# Mutating a minibinder against a Bosea helix-turn-helix transcriptional regulator

The surface covered by the starting binder lies toward the C-terminal end of the target, a helix-turn-helix transcriptional regulator from Bosea. There, a helix and the preceding loop present aromatic and aliphatic side chains bordered by charges. The binder, a 72-residue miniprotein, meets them with its second and third helices.

Target sequence: MNSEQCRVARTMMGWTIKQLSRKARVAQRTISDFETEGRVRPEIRNRILSLFVTNGIEFIQDDDGIGLKRRFNLDEYIFRFEERASRARLAELELPGIDATG

Starting binder sequence: SEEERRRIAREAFKRALEEFEREYPPGKLDPAAEFIFSLLKEEYRRAVEQGLAAEVFRKLSEQLARLKKAVQ

Co-folded model of the target and the binder:
Amino acid sequence: MNSEQCRVARTMMGWTIKQLSRKARVAQRTISDFETEGRVRPEIRNRILSLFVTNGIEFIQDDDGIGLKRRFNLDEYIFRFEERASRARLAELELPGIDATG
Amino acid sequence: SEEERRRIAREAFKRALEEFEREYPPGKLDPAAEFIFSLLKEEYRRAVEQGLAAEVFRKLSEQLARLKKAVQ
Repeated sequence: MNSEQCRVARTMMGWTIKQLSRKARVAQRTISDFETEGRVRPEIRNRILSLFVTNGIEFIQDDDGIGLKRRFNLDEYIFRFEERASRARLAELELPGIDATG
Repeated sequence: SEEERRRIAREAFKRALEEFEREYPPGKLDPAAEFIFSLLKEEYRRAVEQGLAAEVFRKLSEQLARLKKAVQ
């Protein structure tokens, strides 16, 4: 993970430097310096890297270049599907009551 | 052992996956549920290829159980 990848990953997550600082337990200035100058202690870089990886970011480096992608979050997709199913059940319960009074 | 725990958890998920496919053959699921199921199968394939720990397969089993409950 380089400084450009870190900045892009943070933006993809919708995090400010302050939020990344809090989540990774790394000083804001350290993150800012890393994103602008590219220098950071390996231990700090790995801490930030681990945070992004556990949140679904995959860092890519191959012969043609560098990149990253956001892997699908299965828990989020399942939660949204569960939520939709729950709303449909609630709407079914409300419809009978509303129809009876209306 | 770690290897035995991994094998047991992997086989448990594989069995649950086969049962789910029998109950919900192609075309019987809501398209969103079919997409989620396809992602579960892909994560299983990746976990097997990478030799991931038993906890990963147990997580997949929990996620499949959640999906099964939500489609019922």

Each step mutates the parent sequence, meaning the best design so far, and all mutations are in the binder. However plausible they seem, the structures and binding effects described here are computed, not measured.

## Step 1. E43N

Binder E43, in helix 2, forms a salt bridge with target R71 and rests against L74. The predicted effect of E43N is neutral, and the parent sequence stays. Asparagine loses the bridge and only grazes L74, suggesting that this charge pair contributes little.

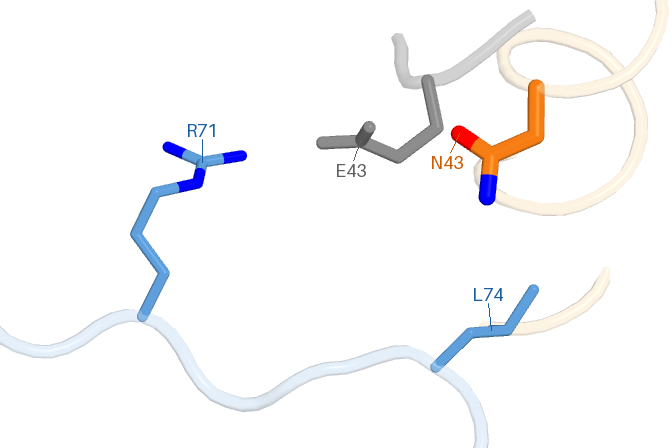
E43N beside target R71 and L74, with the old side chain gray, the new one orange and target residues blue. Only one of the repeated predictions is pictured each time, with dashes for its possible hydrogen bonds; a bond that most other predictions lack is treated as absent in the text.

## Step 2. D30L, L40S and A70I

Binder D30, in a loop, touches target F81 and pairs with R84; L40 contacts target L74, and A70 meets target F81 and E82. The modelled interaction gets much weaker. No reliable pose emerges, so the lost charge at 30, lost bulk at 40 and crowding at 70 all remain possible causes.

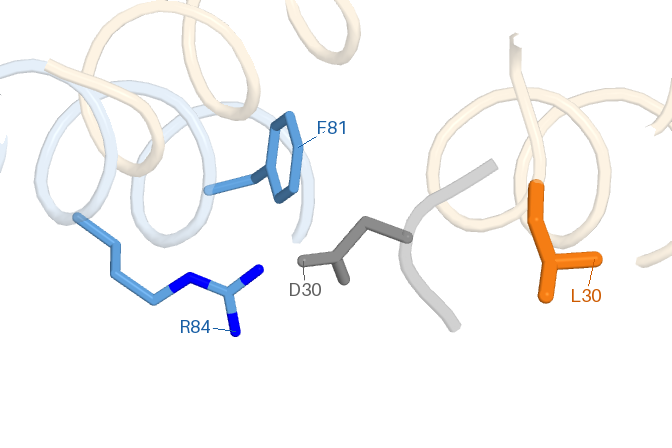
D30L overlaid on the parent pose, near target F81 and R84.

## Step 3. L39V, L40F and R66Y

Binder L39 and L40 share target L74, with L39 also reaching F72, while binder R66 bridges target D75 and E82 and touches I78. This variant is inferior by the score. Its placement is uncertain, but tyrosine cannot replace arginine's salt bridges, and either leucine replacement may fit poorly.

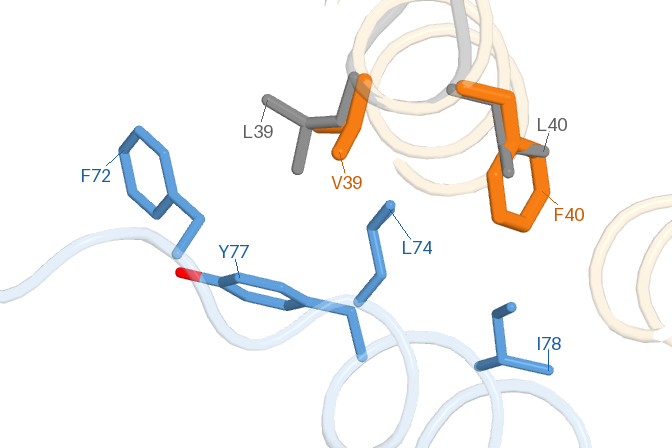
L39V and L40F overlaid on the parent pose, near target F72, L74, Y77 and I78.

## Step 4. A32W, F35I and I36V

In helix 2, A32 touches target F81, F35 touches target F72 and Y77, and I36 sits among target Y77, I78 and F81. By the model, the variant is less likely to bind. It has no dependable pose; enlarging one side chain while shrinking two may spoil the fit against these aromatic rings.

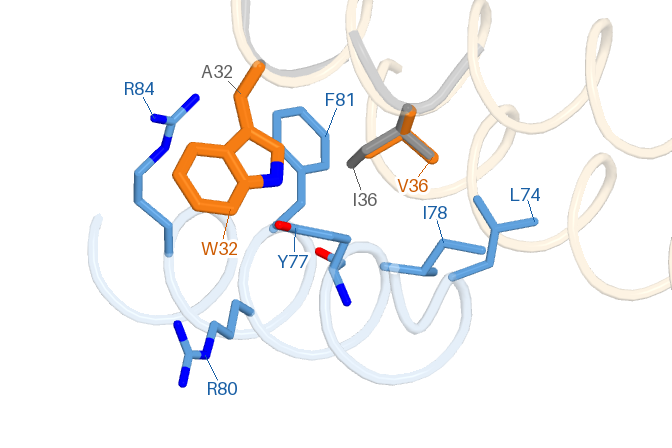
A32W and I36V overlaid on the parent pose, near target Y77, I78 and F81.

## Step 5. I36M

Binder I36, nestled against target Y77, I78 and F81, now changes alone. The predicted effect is negative. The new contacts cannot be assigned, but since methionine is also hydrophobic, the site probably prefers isoleucine's compact, branched shape.

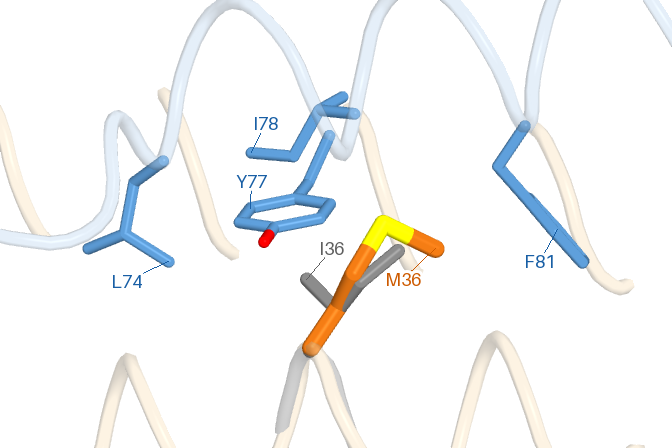
I36M overlaid on the parent pose, among target L74, Y77, I78 and F81.

## Step 6. E43N, R58P and K59F

Binder E43 pairs with target R71 and K59 with target D75, while R58, in helix 3, has no lasting contact. The modelled interaction gets stronger, and the variant becomes the parent sequence.

F59 lies against target T54, N43 grazes target V53 and L74, and P58 stays out of contact. The binder's nearby loop also engages: the G51 backbone hydrogen-bonds to target N46, and L52 meets target L49 and S50. This broader footprint plausibly outweighs the lost bonds, including that from binder Q63 to D75, although no single mutation can be credited.

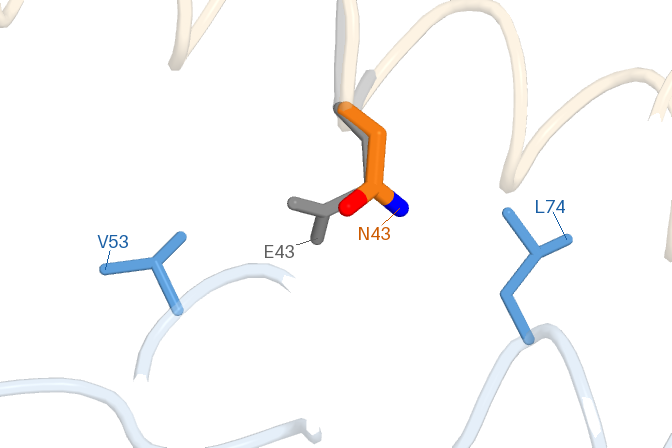
E43N near target V53 and L74, with the starting binder overlaid on the variant's pose.

## Step 7. L60R

Binder L60, in helix 3, only brushes target L74. With arginine here, the design is far less likely to bind, by the model. No trustworthy pose results; a long, charged side chain may be hard to accommodate beside this hydrophobic patch.

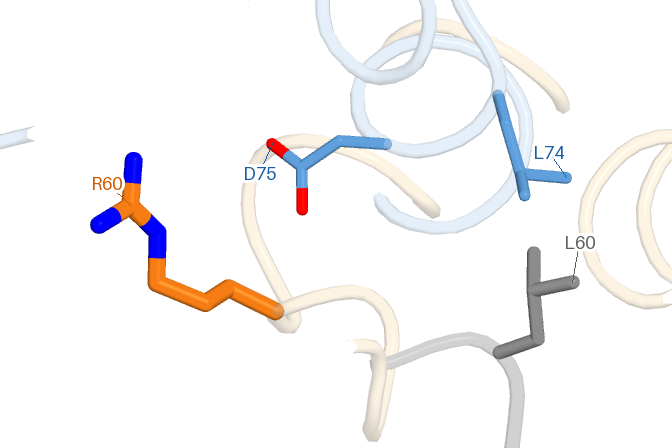
L60R overlaid on the parent pose, near target L74 and D75.

## Step 8. D30N, A33M and E55D

Binder D30 and A33 both touch target F81, and D30 and E55 form salt bridges with target R84 and R47, respectively. The combination is far inferior by the score. With the pose unresolved, a neutralized charge, a bulkier neighbour for F81 and a shortened acid are all candidate explanations.

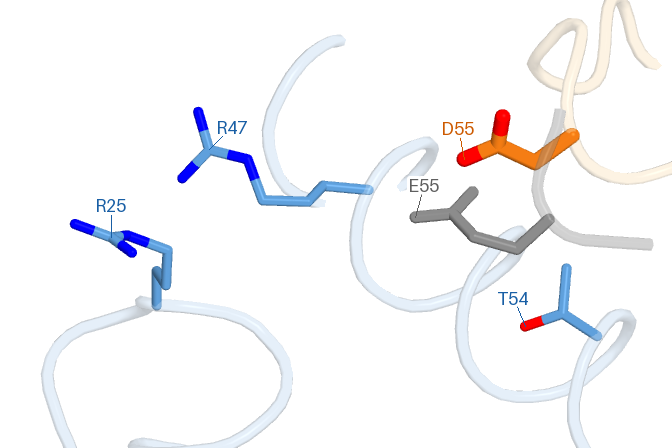
E55D with target R25, R47 and T54.

## Step 9. D30E, N43E and F59K

Binder D30 contacts target F81 and R84, N43 skims target V53 and L74, and F59 rests on target T54. The modelled interaction weakens. E30 keeps both partners, and the original salt bridges at 43 and 59 return, but binder G51 and L52 lose their hold. The wider footprint thus appears more valuable than those bridges, and the retained P58 does not preserve it here.

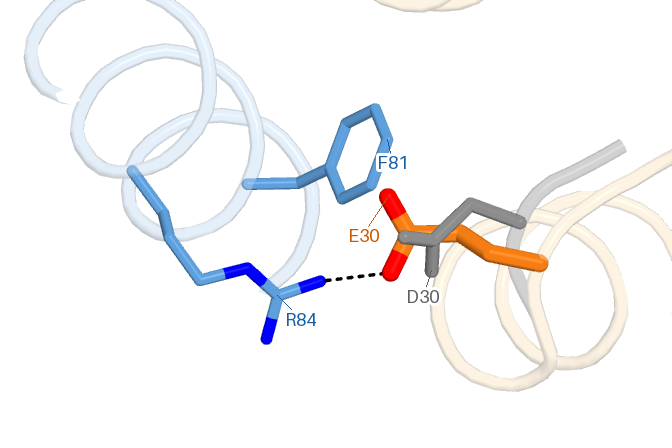
D30E with target F81 and R84.

## Step 10. A12G and L60R

Binder A12, in helix 1, has no stable target contact, and L60 lightly touches target L74. The predicted effect is strongly negative, with no credible pose. Glycine may loosen the helix, but step 7 shows that L60R alone suffices for a large loss.

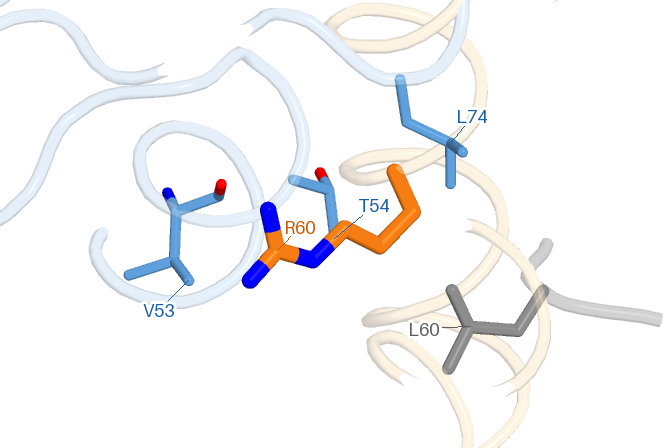
L60R overlaid on the parent pose, near target V53, T54 and L74.

## Step 11. Y44H and F59H

Binder Y44, in helix 2, makes no persistent contact, whereas F59 lies on target T54. By the score, this pair is far superior, and both mutations enter the parent sequence.

H59 touches target S50, L51 and T54 and hydrogen-bonds to the R47 backbone. Binder N43 gains a hydrogen bond to the T54 backbone, although some contacts lapse, including binder F35 with target F72. Histidine may suit this partly polar patch because its ring can both pack and hydrogen-bond. H44 makes no steady contact, but an indirect contribution cannot be excluded.

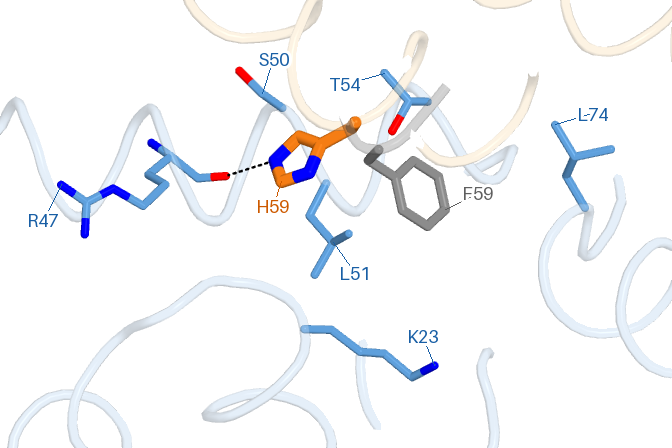
F59H among target K23, R47, S50, L51 and T54.

## Step 12. N43E, P58R and H59K

Binder N43 now hydrogen-bonds to target T54 and R71 and touches F72; H59 engages target R47, S50, L51 and T54; P58 has no partner. Restoring the starting residues makes the modelled interaction much weaker. E43 and K59 return to target R71 and D75, and the contacts of binder L60 and Q63 with T54 vanish. H44, the only mutation left, seems unable to sustain the arrangement alone.

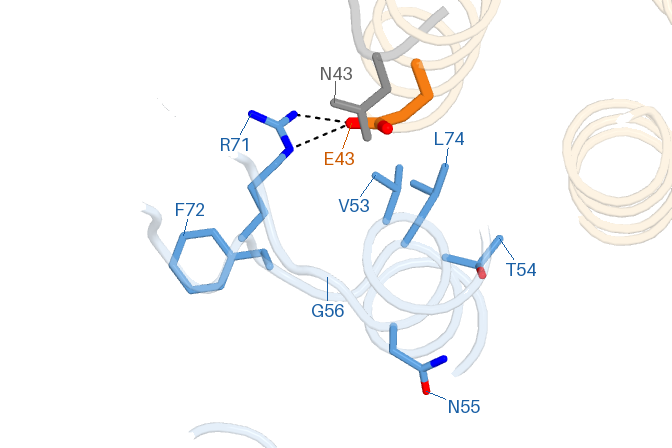
N43E among target T54, R71, F72 and L74.

## Step 13. K41Q

Binder K41, in helix 2, has no regular partner on the target. By the model, the glutamine variant is much less likely to bind, and its position is uncertain. The interface contacts do not explain this result.

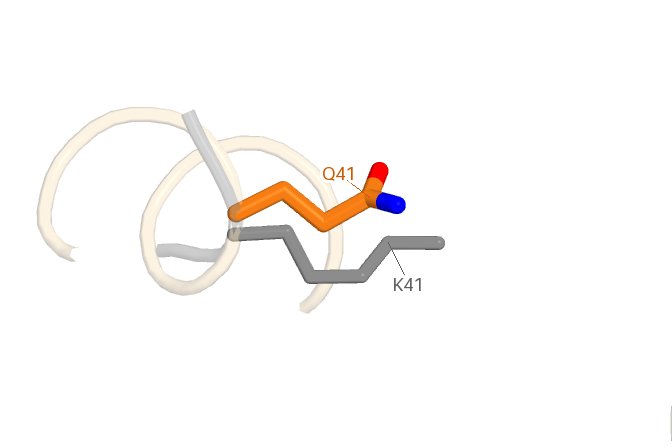
K41Q overlaid on the parent pose, with no target residue close enough to draw.

## Step 14. I36V and R66A

Binder I36 fits against target Y77, I78 and F81, while R66 touches I78 and pairs with target D75 and E82. The predicted effect is strongly negative. No pose is well supported, but trimming both side chains probably sacrifices packing around I78 as well as the salt bridges.

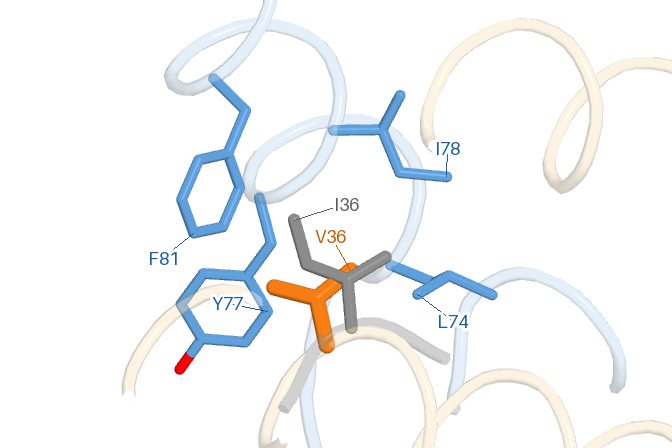
I36V with target L74, Y77, I78 and F81.

## Step 15. A32E and L60E

Binder A32 contacts target F81, and L60 now contacts target T54. The double mutant is far inferior by the score. E32 keeps F81 and adds a salt bridge to target R84, but E60 disengages, and binder N43 and H59 lose their bonds to the target backbone. Together with L60R, this suggests that position 60 tolerates neither charge, though A32E may share responsibility.

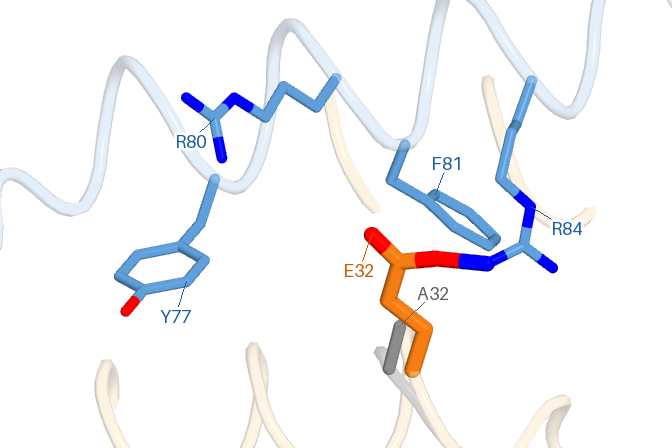
A32E with target Y77, R80, F81 and R84.

## Step 16. N43I

Binder N43 lies against target T54 and F72, hydrogen-bonding to the T54 backbone and to R71. The predicted effect of isoleucine is positive, and it joins the parent sequence.

I43 contacts target T54, F72 and L74. Binder L52 regains target S50, and binder A53 meets target R47 and S50, while H59 loses its bond to R47. A branched hydrophobic side chain apparently fills this junction between two target patches well enough to outweigh the lost hydrogen bonds.

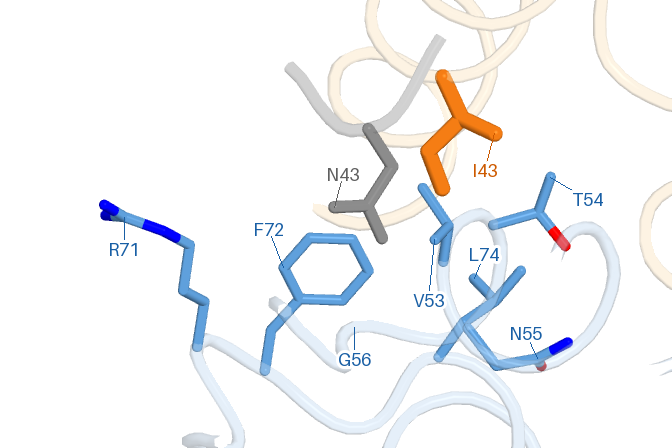
N43I among target T54, R71, F72 and L74.

## Step 17. I43E, L52A and H59K

Binder I43 touches target T54, F72 and L74; L52 touches target S50 and V53; and H59 now meets target K23 and L51 and hydrogen-bonds to N55. The modelled interaction becomes far weaker. E43 merely skims target R71 and L74, and A52 and K59 hold no steady contacts, so the likely cause is release of the target helix carrying S50 and T54.

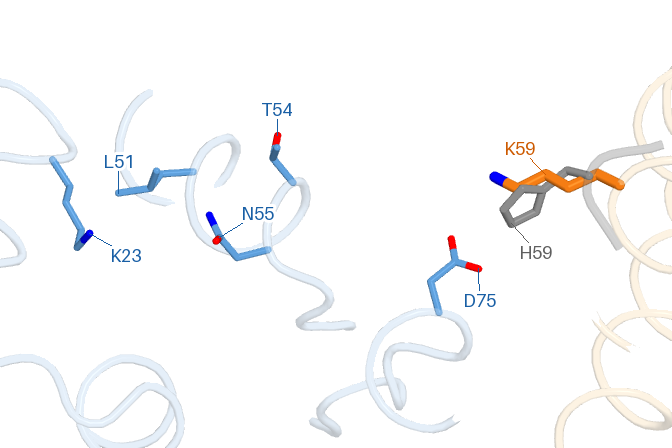
H59K with target K23, L51, T54, N55 and D75.

## Step 18. D30I

Binder D30 rests on target F81 and pairs with R84. Isoleucine leaves the design much less likely to bind, by the model. No reliable pose is found, but the acid probably matters: every variant lacking it fares much worse, whereas D30E retains the bridge.

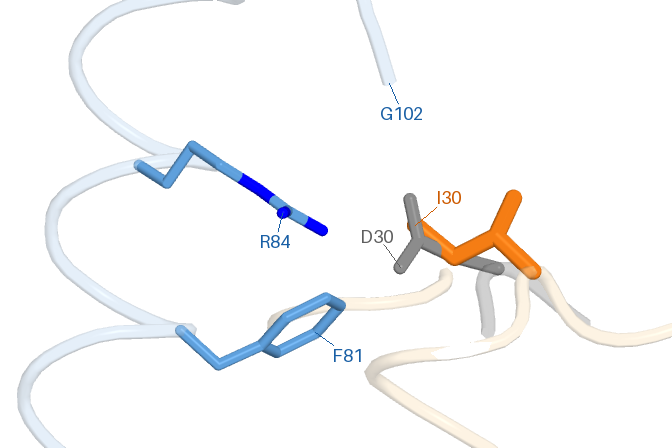
D30I overlaid on the parent pose, near target F81, R84 and G102.

## What this target wants from a binder

The best design comes from step 16. It carries E43I, Y44H, R58P and K59H relative to the start, and is far superior to it by the score, with a confidently predicted interface.

Final binder sequence: SEEERRRIAREAFKRALEEFEREYPPGKLDPAAEFIFSLLKEIHRRAVEQGLAAEVFPHLSEQLARLKKAVQ

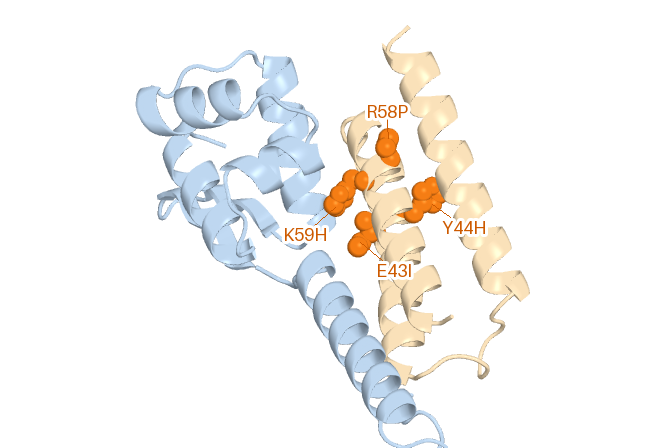
The final complex, with the target pale blue, the binder pale orange and side chains that differ from the start as orange spheres.

The predictions favor a closely fitted hydrophobic face over target F72, L74, Y77, I78 and F81. Binder I36 supplies a branched side chain at its centre, supported by F35, L39, L40, L67, V71 and small alanines at 32, 33 and 70. At the rim, they favor an acid at binder position 30 facing target R84 and, on the evidence of combined mutations only, arginine at 66 facing target D75 and E82.

They also favor extending onto the target helix spanning R47 to N55, with isoleucine at binder position 43, leucine at 52 and histidine at 59, though only the isoleucine is tested alone. The changes to avoid, by the model, are charge at binder position 60, loss of the acid at 30, reshaping of I36, the unexplained K41Q, and trading the extended packing for salt bridges at 43 and 59.